Substitutions in an antibody Fv designed against CopZ

The target was the bacterial copper chaperone CopZ: MSESKVLKAILRVEGMSCSHCASAVEKALRKIEGVVGVRVDLTENKAEVEYLGRDIKDIIDSFNRGSHYRVSLFNNGKEGQSFL

The starting Fv, with its heavy (H:) and light (L:) chains each numbered sequentially, was: VH: QVQLQQSDAELVKPGASVKISCKASGYTDTYVYMHWVKQKPEQGLEWIGYIILQVGYTKYNEKFKGKATLTADKSSSTAYMQLNSLTSEDSAVYFCKMSYYDYWGQGTTLTVSS VL: DIVMTQSQKFMSTSLGNRVSVTCKASQNIGKDLAWFQQKPGQSPKTLIYSASERASGVPDRFTGSGSGTDFTLTINNVQSEDLAEYFCQQNLLLPYTFGGGTKLEIK

The predicted pose of the binder on its target:
């Protein structure tokens, strides 16, 4: 029987300017049901989120409602992709 | 139909431990979040934590870290909550509840004798 | 932690009347609020989720309203079986937190 796999997403974080802000973002993400891991990269204004059993869009919506920071999915971009 | 069946009431002495069970049936979800809630007489409800039944991942309310330990047995669809170092403050009714559903267990009354 | 406040611990009403139970969150929780009914000796039962959506089997005399920080459960045409305690709960951020409850009595 295969183990369930933890999903990963990289989020762009707006409003993060210092290490205390990075810690605050991490703590806020960890308060959302379904989030099982968080790693914040202050220098890139990104958060890597590990999650299970929820849609990442629902996690993002919950975070944005509950925090003065804003997150969105990060397209880990090479050349631009059409996004619909 | 989803059902949650909890273990029977417990009467225990201070300092002991107890393990309360919650057996889930009738669900089809790949991942089930089982939450635990404490209710003392004449007081409100306190969220203890949750466990994802299928994988054993837990989140705890900081107030209950060290007091409560959540485990699960996927094969029997049963979640467990162990409460350690019991005192009279732990006397309460404990409920399990599935996330995203209106399904509560019937409650397990724990009495820690003086 | 998000503090949920129900300022009225007890409310009295008469059969057929309209009663409103209020709940205030210490921060904006959008519509991530549920209302529960608990009769003596029973498990809580979900009445309202997402601030205004009735759970399956809940009579339409129960309505939920509000968003952000101020929320109301309204019970129209109060019936004898509505004698219970009513709790709000925020389910936006862990730890999930409950209001202190409002006990409804019928004169």
């Amino acid at each position: 029987m295969s183990e369930s796999k933890v999903l990963k997403a990289i989020l762009r974080v707006e409003g993060m300017s210092c290490s205390h802000c990075a810690s605050a973002v991490e703590k806020a993400l960890r308060k959302i049901e379904g989030v099982v891991g968080v790693r914040v990269d202050l220098t890139e204004n990104k958060a890597e989120v590990e999650y299970l059993g929820r849609d990442i869009k629902d996690i993002i919506d919950s975070f944005n409602r509950g925090s003065h920071y804003r997150v969105s999915l990060f397209n880990n971009g090479k050349e631009g992709q059409s996004f619909l | 139909q989803v059902q949650l069946q909890q273990s029977d009431a417990e009467l225990v002495k201070p300092g002991a431990s107890v393990k309360i069970s919650c057996k889930a049936s009738g669900y089809t979800d790949t991942y089930v979040y089982m939450h635990w809630v404490k209710q003392k007489p004449e007081q409100g409800l306190e969220w203890i934590g949750y466990i994802i039944l299928q994988v054993g991942y837990t989140k705890y309310n900081e107030k209950f870290k060290g007091k409560a330990t959540l485990t699960a047995d996927k094969s029997s669809s049963t979640a467990y909550m162990q409460l350690n170092s019991l005192t009279s403050e732990d006397s309460a009714v404990y409920f399990c509840k599935m996330s995203y559903y209106d399904y509560w267990g019937q409650g397990t009354t724990l009495t820690v004798s003086s | 932690d998000i503090v949920m406040t129900q300022s009225q611990k007890f409310m009295s009403t008469s059969l057929g009347n309209r009663v409103s139970v209020t709940c205030k969150a210490s921060q904006n929780i959008g519509k991530d609020l549920a209302w529960f009914q608990q009769k003596p000796g029973q498990s809580p039962k979900t009445l309202i989720y997402s601030a205004s959506e009735r759970a399956s089997g809940v009579p339409d005399r129960f309505t939920g309203s509000g968003s952000g920080t101020d929320f109301t459960l309204t019970i129209n045409n109060v019936q004898s079986e509505d004698l219970a305690e009513y709790f709000c709960q925020q389910n936006l951020l862990l730890p999930y937190t409950f209001g202190g409850g409002t006990k409804l009595e019928i004169k």

All structures and binding changes described here were computed, and none was measured.

Mutant 1. When L:L92R was modeled, the complex with CopZ was destabilized. In CDR-L3, L:L92 had packed against the target's helical residues S62, R65 and G66, whereas the arginine mutant could not be placed reliably. A positive charge beside CopZ R65 was a likely source of repulsion. The starting design remained the parent sequence.

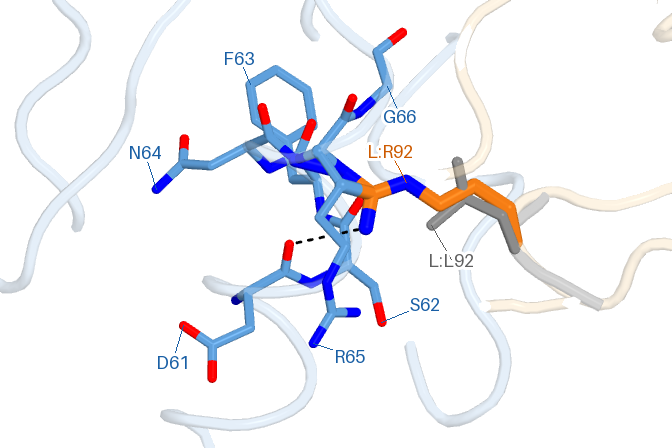
L:L92R near CopZ S62, R65 and G66, with the old side chain in gray, the new one in orange and target residues in blue. Here and below, any dashes link polar atoms that lie close in one sampled model; the text goes by what most predictions agree on, which may be fewer bonds.

Mutant 2. Our calculations indicated that H:Y57K disfavored complex formation. The CDR-H2 tyrosine had rested on V36, in a strand of CopZ, and with lysine the binding geometry became uncertain. A flexible, charged side chain was probably a poor replacement for a ring covering a nonpolar valine. The substitution was dropped.

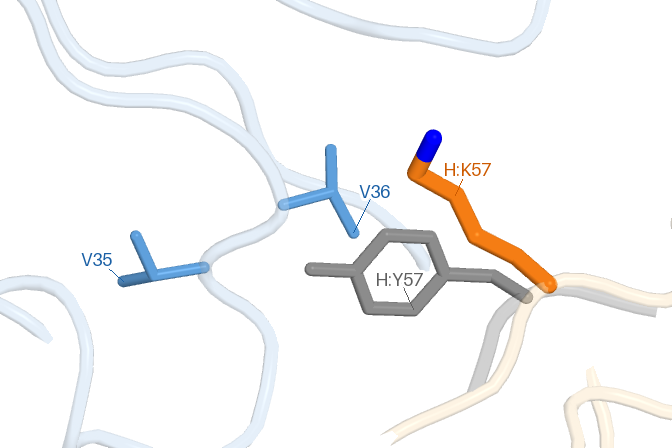
H:Y57K beside CopZ V35 and V36.

Mutant 3. For H:Y33F, the prediction was a large improvement. In CDR-H1, H:Y33 had packed on the CopZ loop residues E33 and G34 and hydrogen-bonded to the backbone of CopZ L52. Phenylalanine gave up that bond, kept the packing and also lay against CopZ G53. Glycines leave the backbone open to a flat ring, and the hydroxyl may have cost more to bury than its bond repaid. This mutant became the parent sequence.

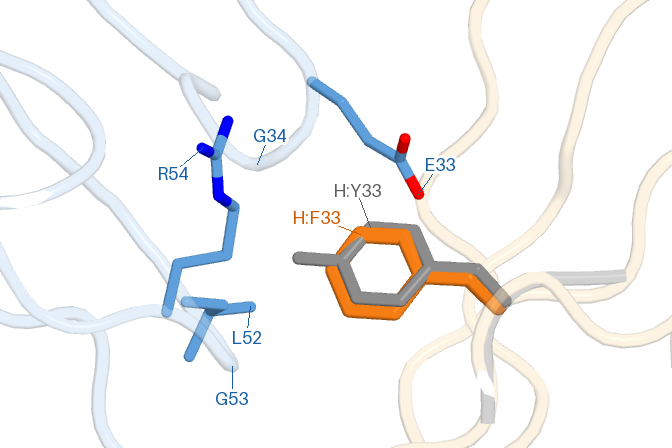
H:Y33F among CopZ E33, G34, L52, G53 and R54.

Mutant 4. Built from the new parent sequence, the mutant combining H:F33W and L:Q27D was predicted to be a much weaker binder. H:F33 had fitted against CopZ E33, G34 and G53, while L:Q27 in CDR-L1 had only grazed CopZ G66. No dependable pose emerged. Crowding by the larger tryptophan ring seemed plausible, although this pair alone could not assign the blame. Neither substitution was kept.

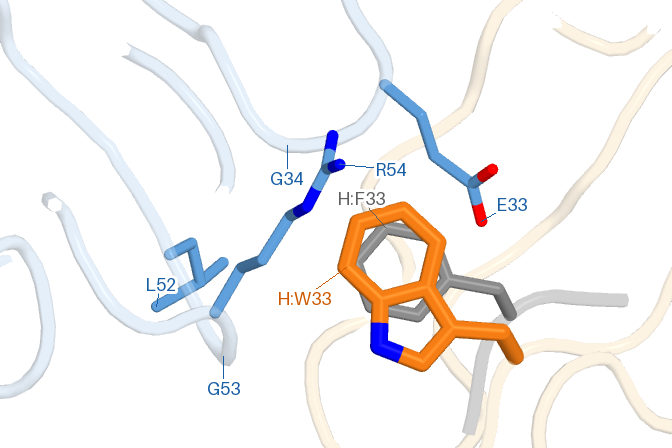
H:F33W near CopZ E33, G34, L52, G53 and R54.

Mutant 5. When H:I52F and H:Y57F were modeled together in CDR-H2, the complex was destabilized. H:F52 kept the isoleucine's contact with CopZ L52 and added G53. H:F57 lost a hydrogen bond that the tyrosine made to the CopZ V35 backbone in the parent sequence, and packed on the target's V35, V36 and L52. Elsewhere, H:F33 reached CopZ R54, but H:Y31 left CopZ L52, and L:Y96 lost both its packing and its hydrogen bond with CopZ E33. The added bulk may have shifted the whole Fv. The pair was discarded.

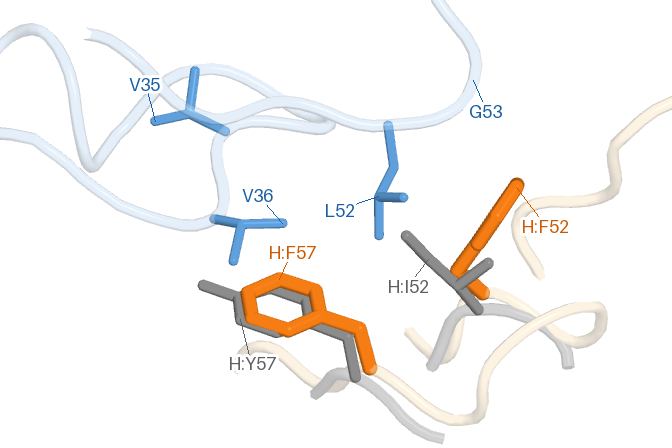
H:I52F and H:Y57F beside CopZ V35, V36, L52 and G53.

Mutant 6. The calculations indicated that H:Y50W strongly disfavored complex formation. In CDR-H2, H:Y50 had packed on CopZ E33 and hydrogen-bonded to the backbone of CopZ G34. The tryptophan mutant had no well-defined pose. Its wider ring presumably could neither fit against this loop nor put a polar group where the hydroxyl had been. Tyrosine was retained.

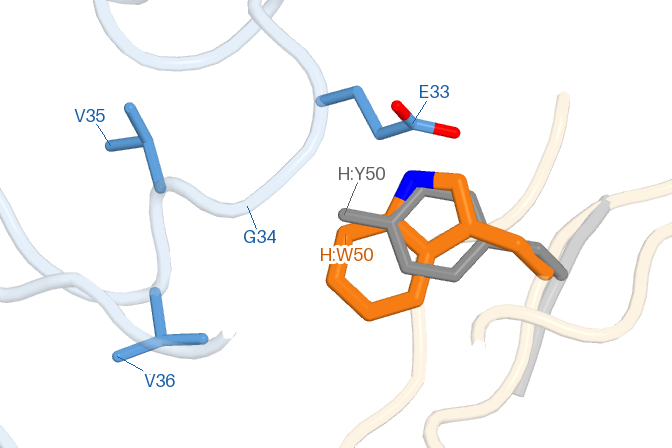
H:Y50W beside CopZ E33, G34, V35 and V36.

Mutant 7. H:Y57F on its own came out as a predicted improvement. The hydrogen bond to the CopZ V35 backbone disappeared, while the ring stayed on CopZ V36. Together with the lysine result, this suggested that the site valued nonpolar cover more than a polar tip. It also implicated H:I52F in the setback of mutant 5, which differed from this one only by that substitution. H:Y57F joined H:Y33F in the parent sequence.

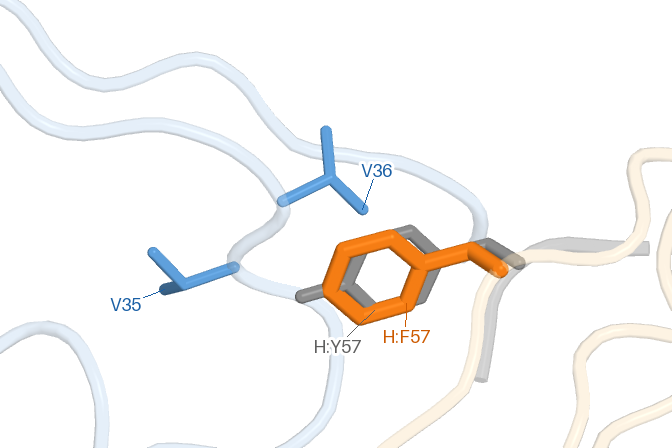
H:Y57F beside CopZ V35 and V36.

Mutant 8. The L:L94D mutant was expected to bind far more weakly than the parent sequence. In CDR-L3, L:L94 had packed on the helical residue K31 of CopZ, and their backbones had shared a hydrogen bond. Although aspartate might seem a natural partner for lysine, the model found no convincing pose. The leucine had probably been using the nonpolar part of the lysine, which a short carboxylate would cover poorly. It stayed in place.

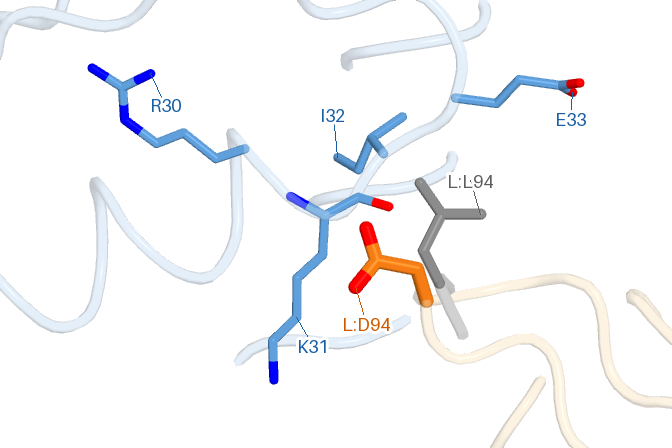
L:L94D near CopZ R30, K31, I32 and E33.

Mutant 9. When H:F33W was modeled alone, the complex was greatly destabilized. The phenylalanine's packing on CopZ E33, G34 and G53 again gave way to an unresolved pose. Tryptophan was therefore sufficient for a loss like that of mutant 4. With phenylalanine ahead of both tyrosine and tryptophan, the site appeared to suit a compact, nonpolar ring, and H:F33 was kept.

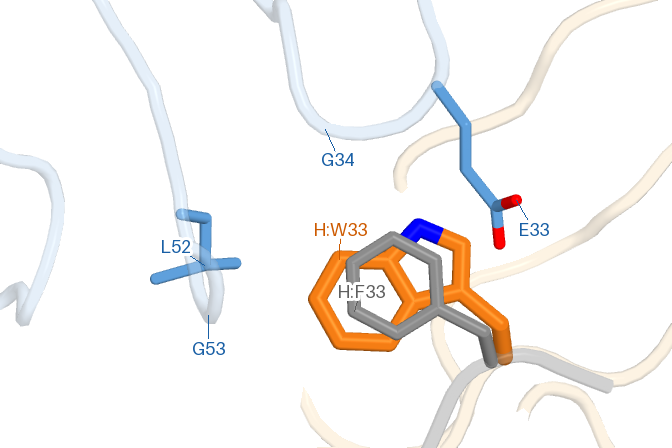
H:F33W against CopZ E33, G34, L52 and G53.

Mutant 10. Our calculations indicated that L:L94M strongly disfavored binding. Methionine preserved the backbone hydrogen bond and the packing with CopZ K31, and it extended to CopZ I32. However, H:V55 lost its contact with CopZ L52, and L:Y96 no longer packed on CopZ E33. The longer, unbranched side chain may have nudged the partners out of register, though the contacts did not fully explain so large a loss. Nonpolar character alone seemed insufficient, and the mutant was set aside.

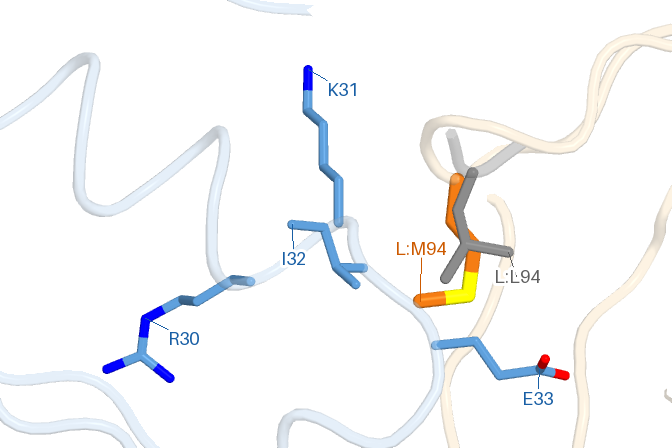
L:L94M near CopZ R30, K31, I32 and E33.

Mutant 11. The combination of H:T30K and L:D32L amounted to a predicted setback. Neither threonine nor lysine at H:30, in CDR-H1, made lasting contact with the target. In CDR-L1, L:D32 had formed a salt bridge with CopZ R65, whereas leucine only brushed CopZ S62. Leaving the arginine without its acidic partner was the likelier cause, but an indirect effect of the lysine could not be excluded. The parent sequence was unchanged.

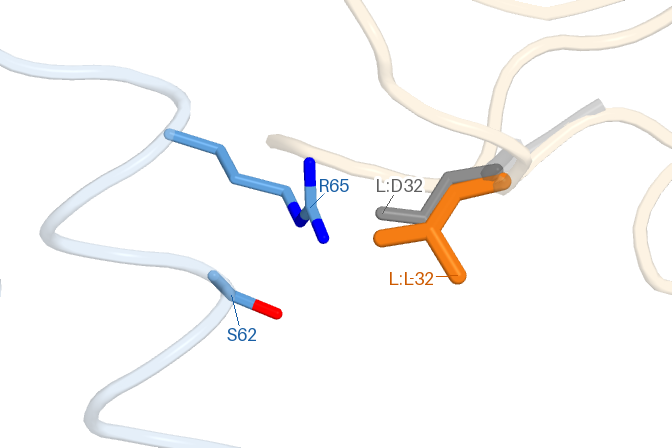
L:D32L near CopZ S62 and R65.

Mutant 12. Made from the same parent sequence, L:L94Q was predicted to be a much weaker binder. In place of the leucine's packing and backbone bond with CopZ K31, there was no trustworthy pose. A neutral amide had now fared badly alongside an acid and a flexible nonpolar chain, suggesting that both the branched shape and the hydrophobicity of leucine mattered. Glutamine was not adopted.

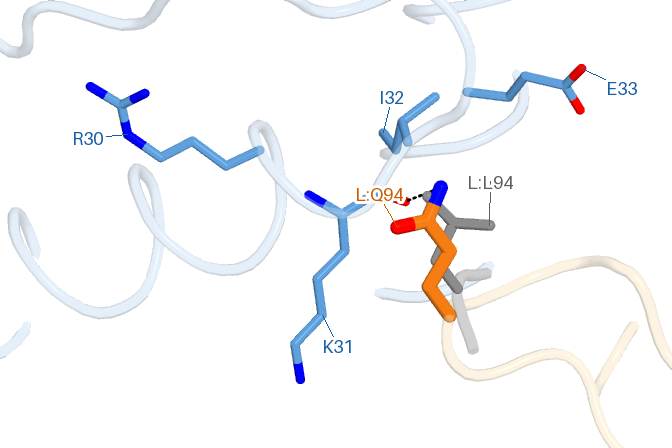
L:L94Q near CopZ R30, K31, I32 and E33.

Mutant 13. Modeling H:F33W together with L:L93R destabilized the complex severely. H:F33 had lain on CopZ E33, G34 and G53, and L:L93 in CDR-L3 on CopZ G66, but neither replacement could be positioned with confidence. Arginine might have been unwelcome near the target's K31 and R65. Since tryptophan alone had already produced a large loss, however, this mutant revealed little about L:93. Both substitutions were dropped.

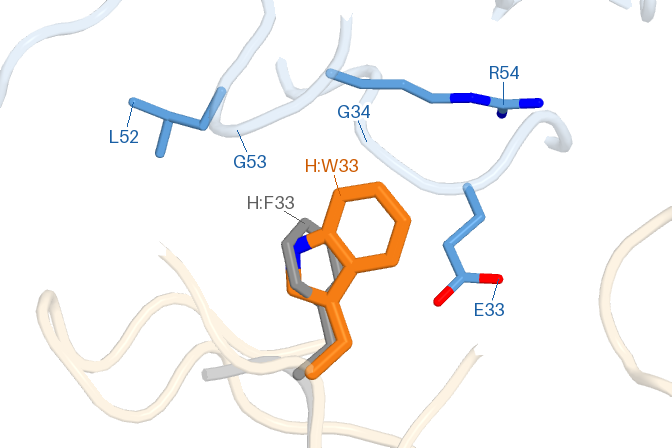
H:F33W near CopZ E33, G34, L52, G53 and R54.

Mutant 14. The calculations indicated that L:Y96F was roughly neutral toward complex formation. The CDR-L3 tyrosine had both packed on CopZ E33 and hydrogen-bonded to it, and phenylalanine kept only the packing. The hydroxyl apparently added little net benefit, perhaps because H:H35 and H:S99 also offered hydrogen bonds to that glutamate. With no clear gain, the parent sequence kept its tyrosine.

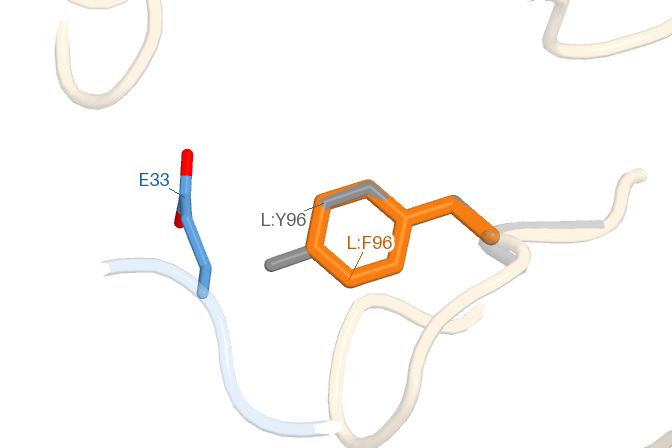
L:Y96F beside CopZ E33.

Mutant 15. For H:Y50I with L:D32N, the computed result was a large setback. Isoleucine still packed on CopZ E33 but could not supply the tyrosine's bond to the CopZ G34 backbone. Asparagine replaced the salt bridge to CopZ R65 with a glancing contact. H:H35 also lost its hydrogen bond to CopZ E33, and new bonds from H:K59 to the backbones of CopZ I32 and V35 evidently did not compensate. Either substitution could have contributed, and neither was carried forward.

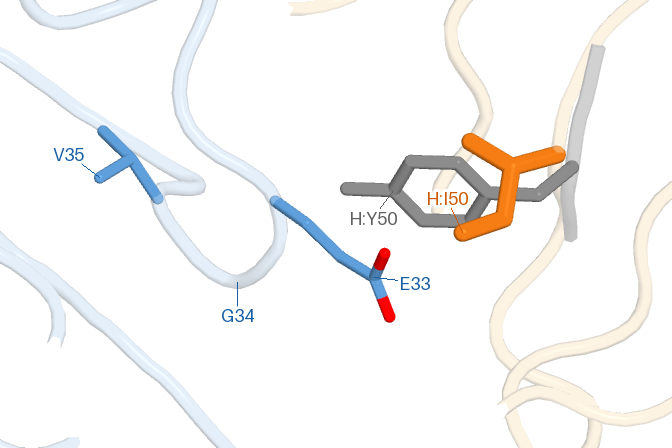
H:Y50I beside CopZ E33, G34 and V35.

Mutant 16. The mutant carrying L:D32Q and L:L93F was predicted to bind about as well as the parent sequence. Glutamine gave up the salt bridge with CopZ R65 and made only marginal contact with CopZ S62. Phenylalanine broadened the leucine's packing on CopZ G66 to include the target's K31, I32 and F63. The extra packing may have offset the lost charge pair, but the effects were not separated. The parent sequence stood.

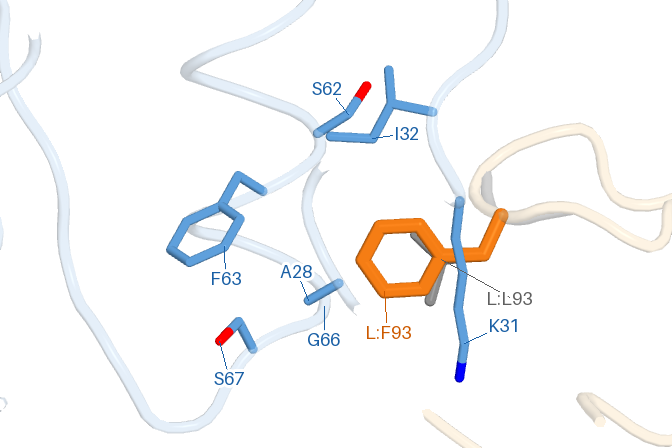
L:L93F among CopZ K31, I32, F63 and G66.

Mutant 17. When L:D32L and L:L92D were modeled together, the complex was stabilized. L:L32 again lost the salt bridge and only skimmed CopZ S62 and R65. This time L:D92, replacing a leucine that had packed on those residues, hydrogen-bonded to CopZ S62 and took over the salt bridge with R65. L:N28 also came to pack on that arginine. The acid had in effect moved from CDR-L1 to CDR-L3, which could explain the contrast with mutant 11 and was consistent with the poor showing of L:L92R. Neither substitution was tested alone, so the gain belonged to the pair, and both were kept.

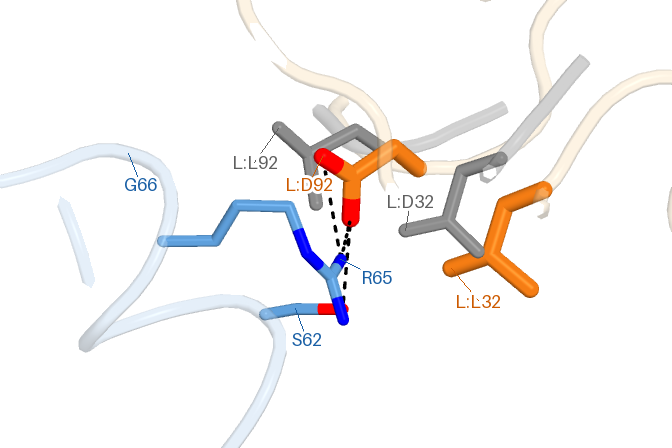
L:D32L and L:L92D near CopZ S62, R65 and G66.

Mutant 17 was the best design overall, carrying H:Y33F, H:Y57F, L:D32L and L:L92D. Its interface was modeled with confidence, and it was predicted to bind far better than the starting Fv. Its sequence was: VH: QVQLQQSDAELVKPGASVKISCKASGYTDTYVFMHWVKQKPEQGLEWIGYIILQVGFTKYNEKFKGKATLTADKSSSTAYMQLNSLTSEDSAVYFCKMSYYDYWGQGTTLTVSS VL: DIVMTQSQKFMSTSLGNRVSVTCKASQNIGKLLAWFQQKPGQSPKTLIYSASERASGVPDRFTGSGSGTDFTLTINNVQSEDLAEYFCQQNDLLPYTFGGGTKLEIK

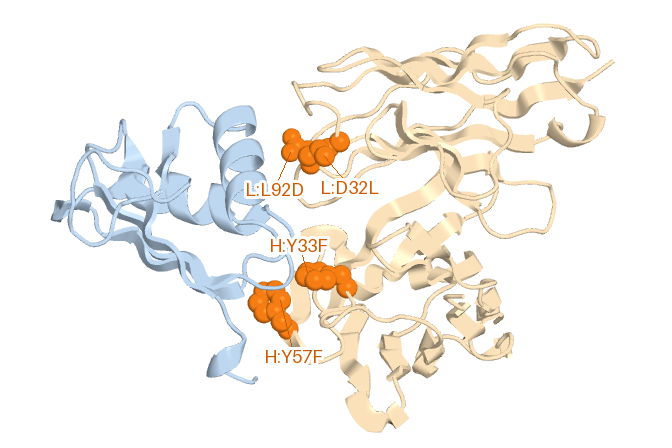
The final complex, with CopZ in pale blue, the Fv in pale orange and the side chains that differ from the start as orange spheres.

Around the CopZ E33–G34 and L52–G53 loops and the strand at V36, the predictions favored closely fitted rings. Phenylalanine was preferred at H:33 and H:57, even at the price of hydrogen bonds to the target backbone. Tyrosine remained the best residue tried at H:50, where it bonded to the CopZ G34 backbone. CopZ E33 was held by hydrogen bonds from H:H35, H:S99 and L:Y96, although the last seemed dispensable. H:Y31, H:I52 and H:V55 covered CopZ L52, while H:Y31 and H:K59 bonded to the backbones of CopZ K5 and R30, respectively.

On the light-chain side, the predictions favored leucine at L:94 against CopZ K31 and an acidic partner for CopZ R65, best supplied by L:D92 alongside L:L32. They disfavored extra bulk at H:33, H:50 and H:52, positive charge at H:57 and L:92, and every replacement tried at L:94. Mutants that left CopZ R65 without a salt bridge at best broke even. Added contacts were no guarantee of predicted gain, particularly when they came with a looser hold on CopZ E33.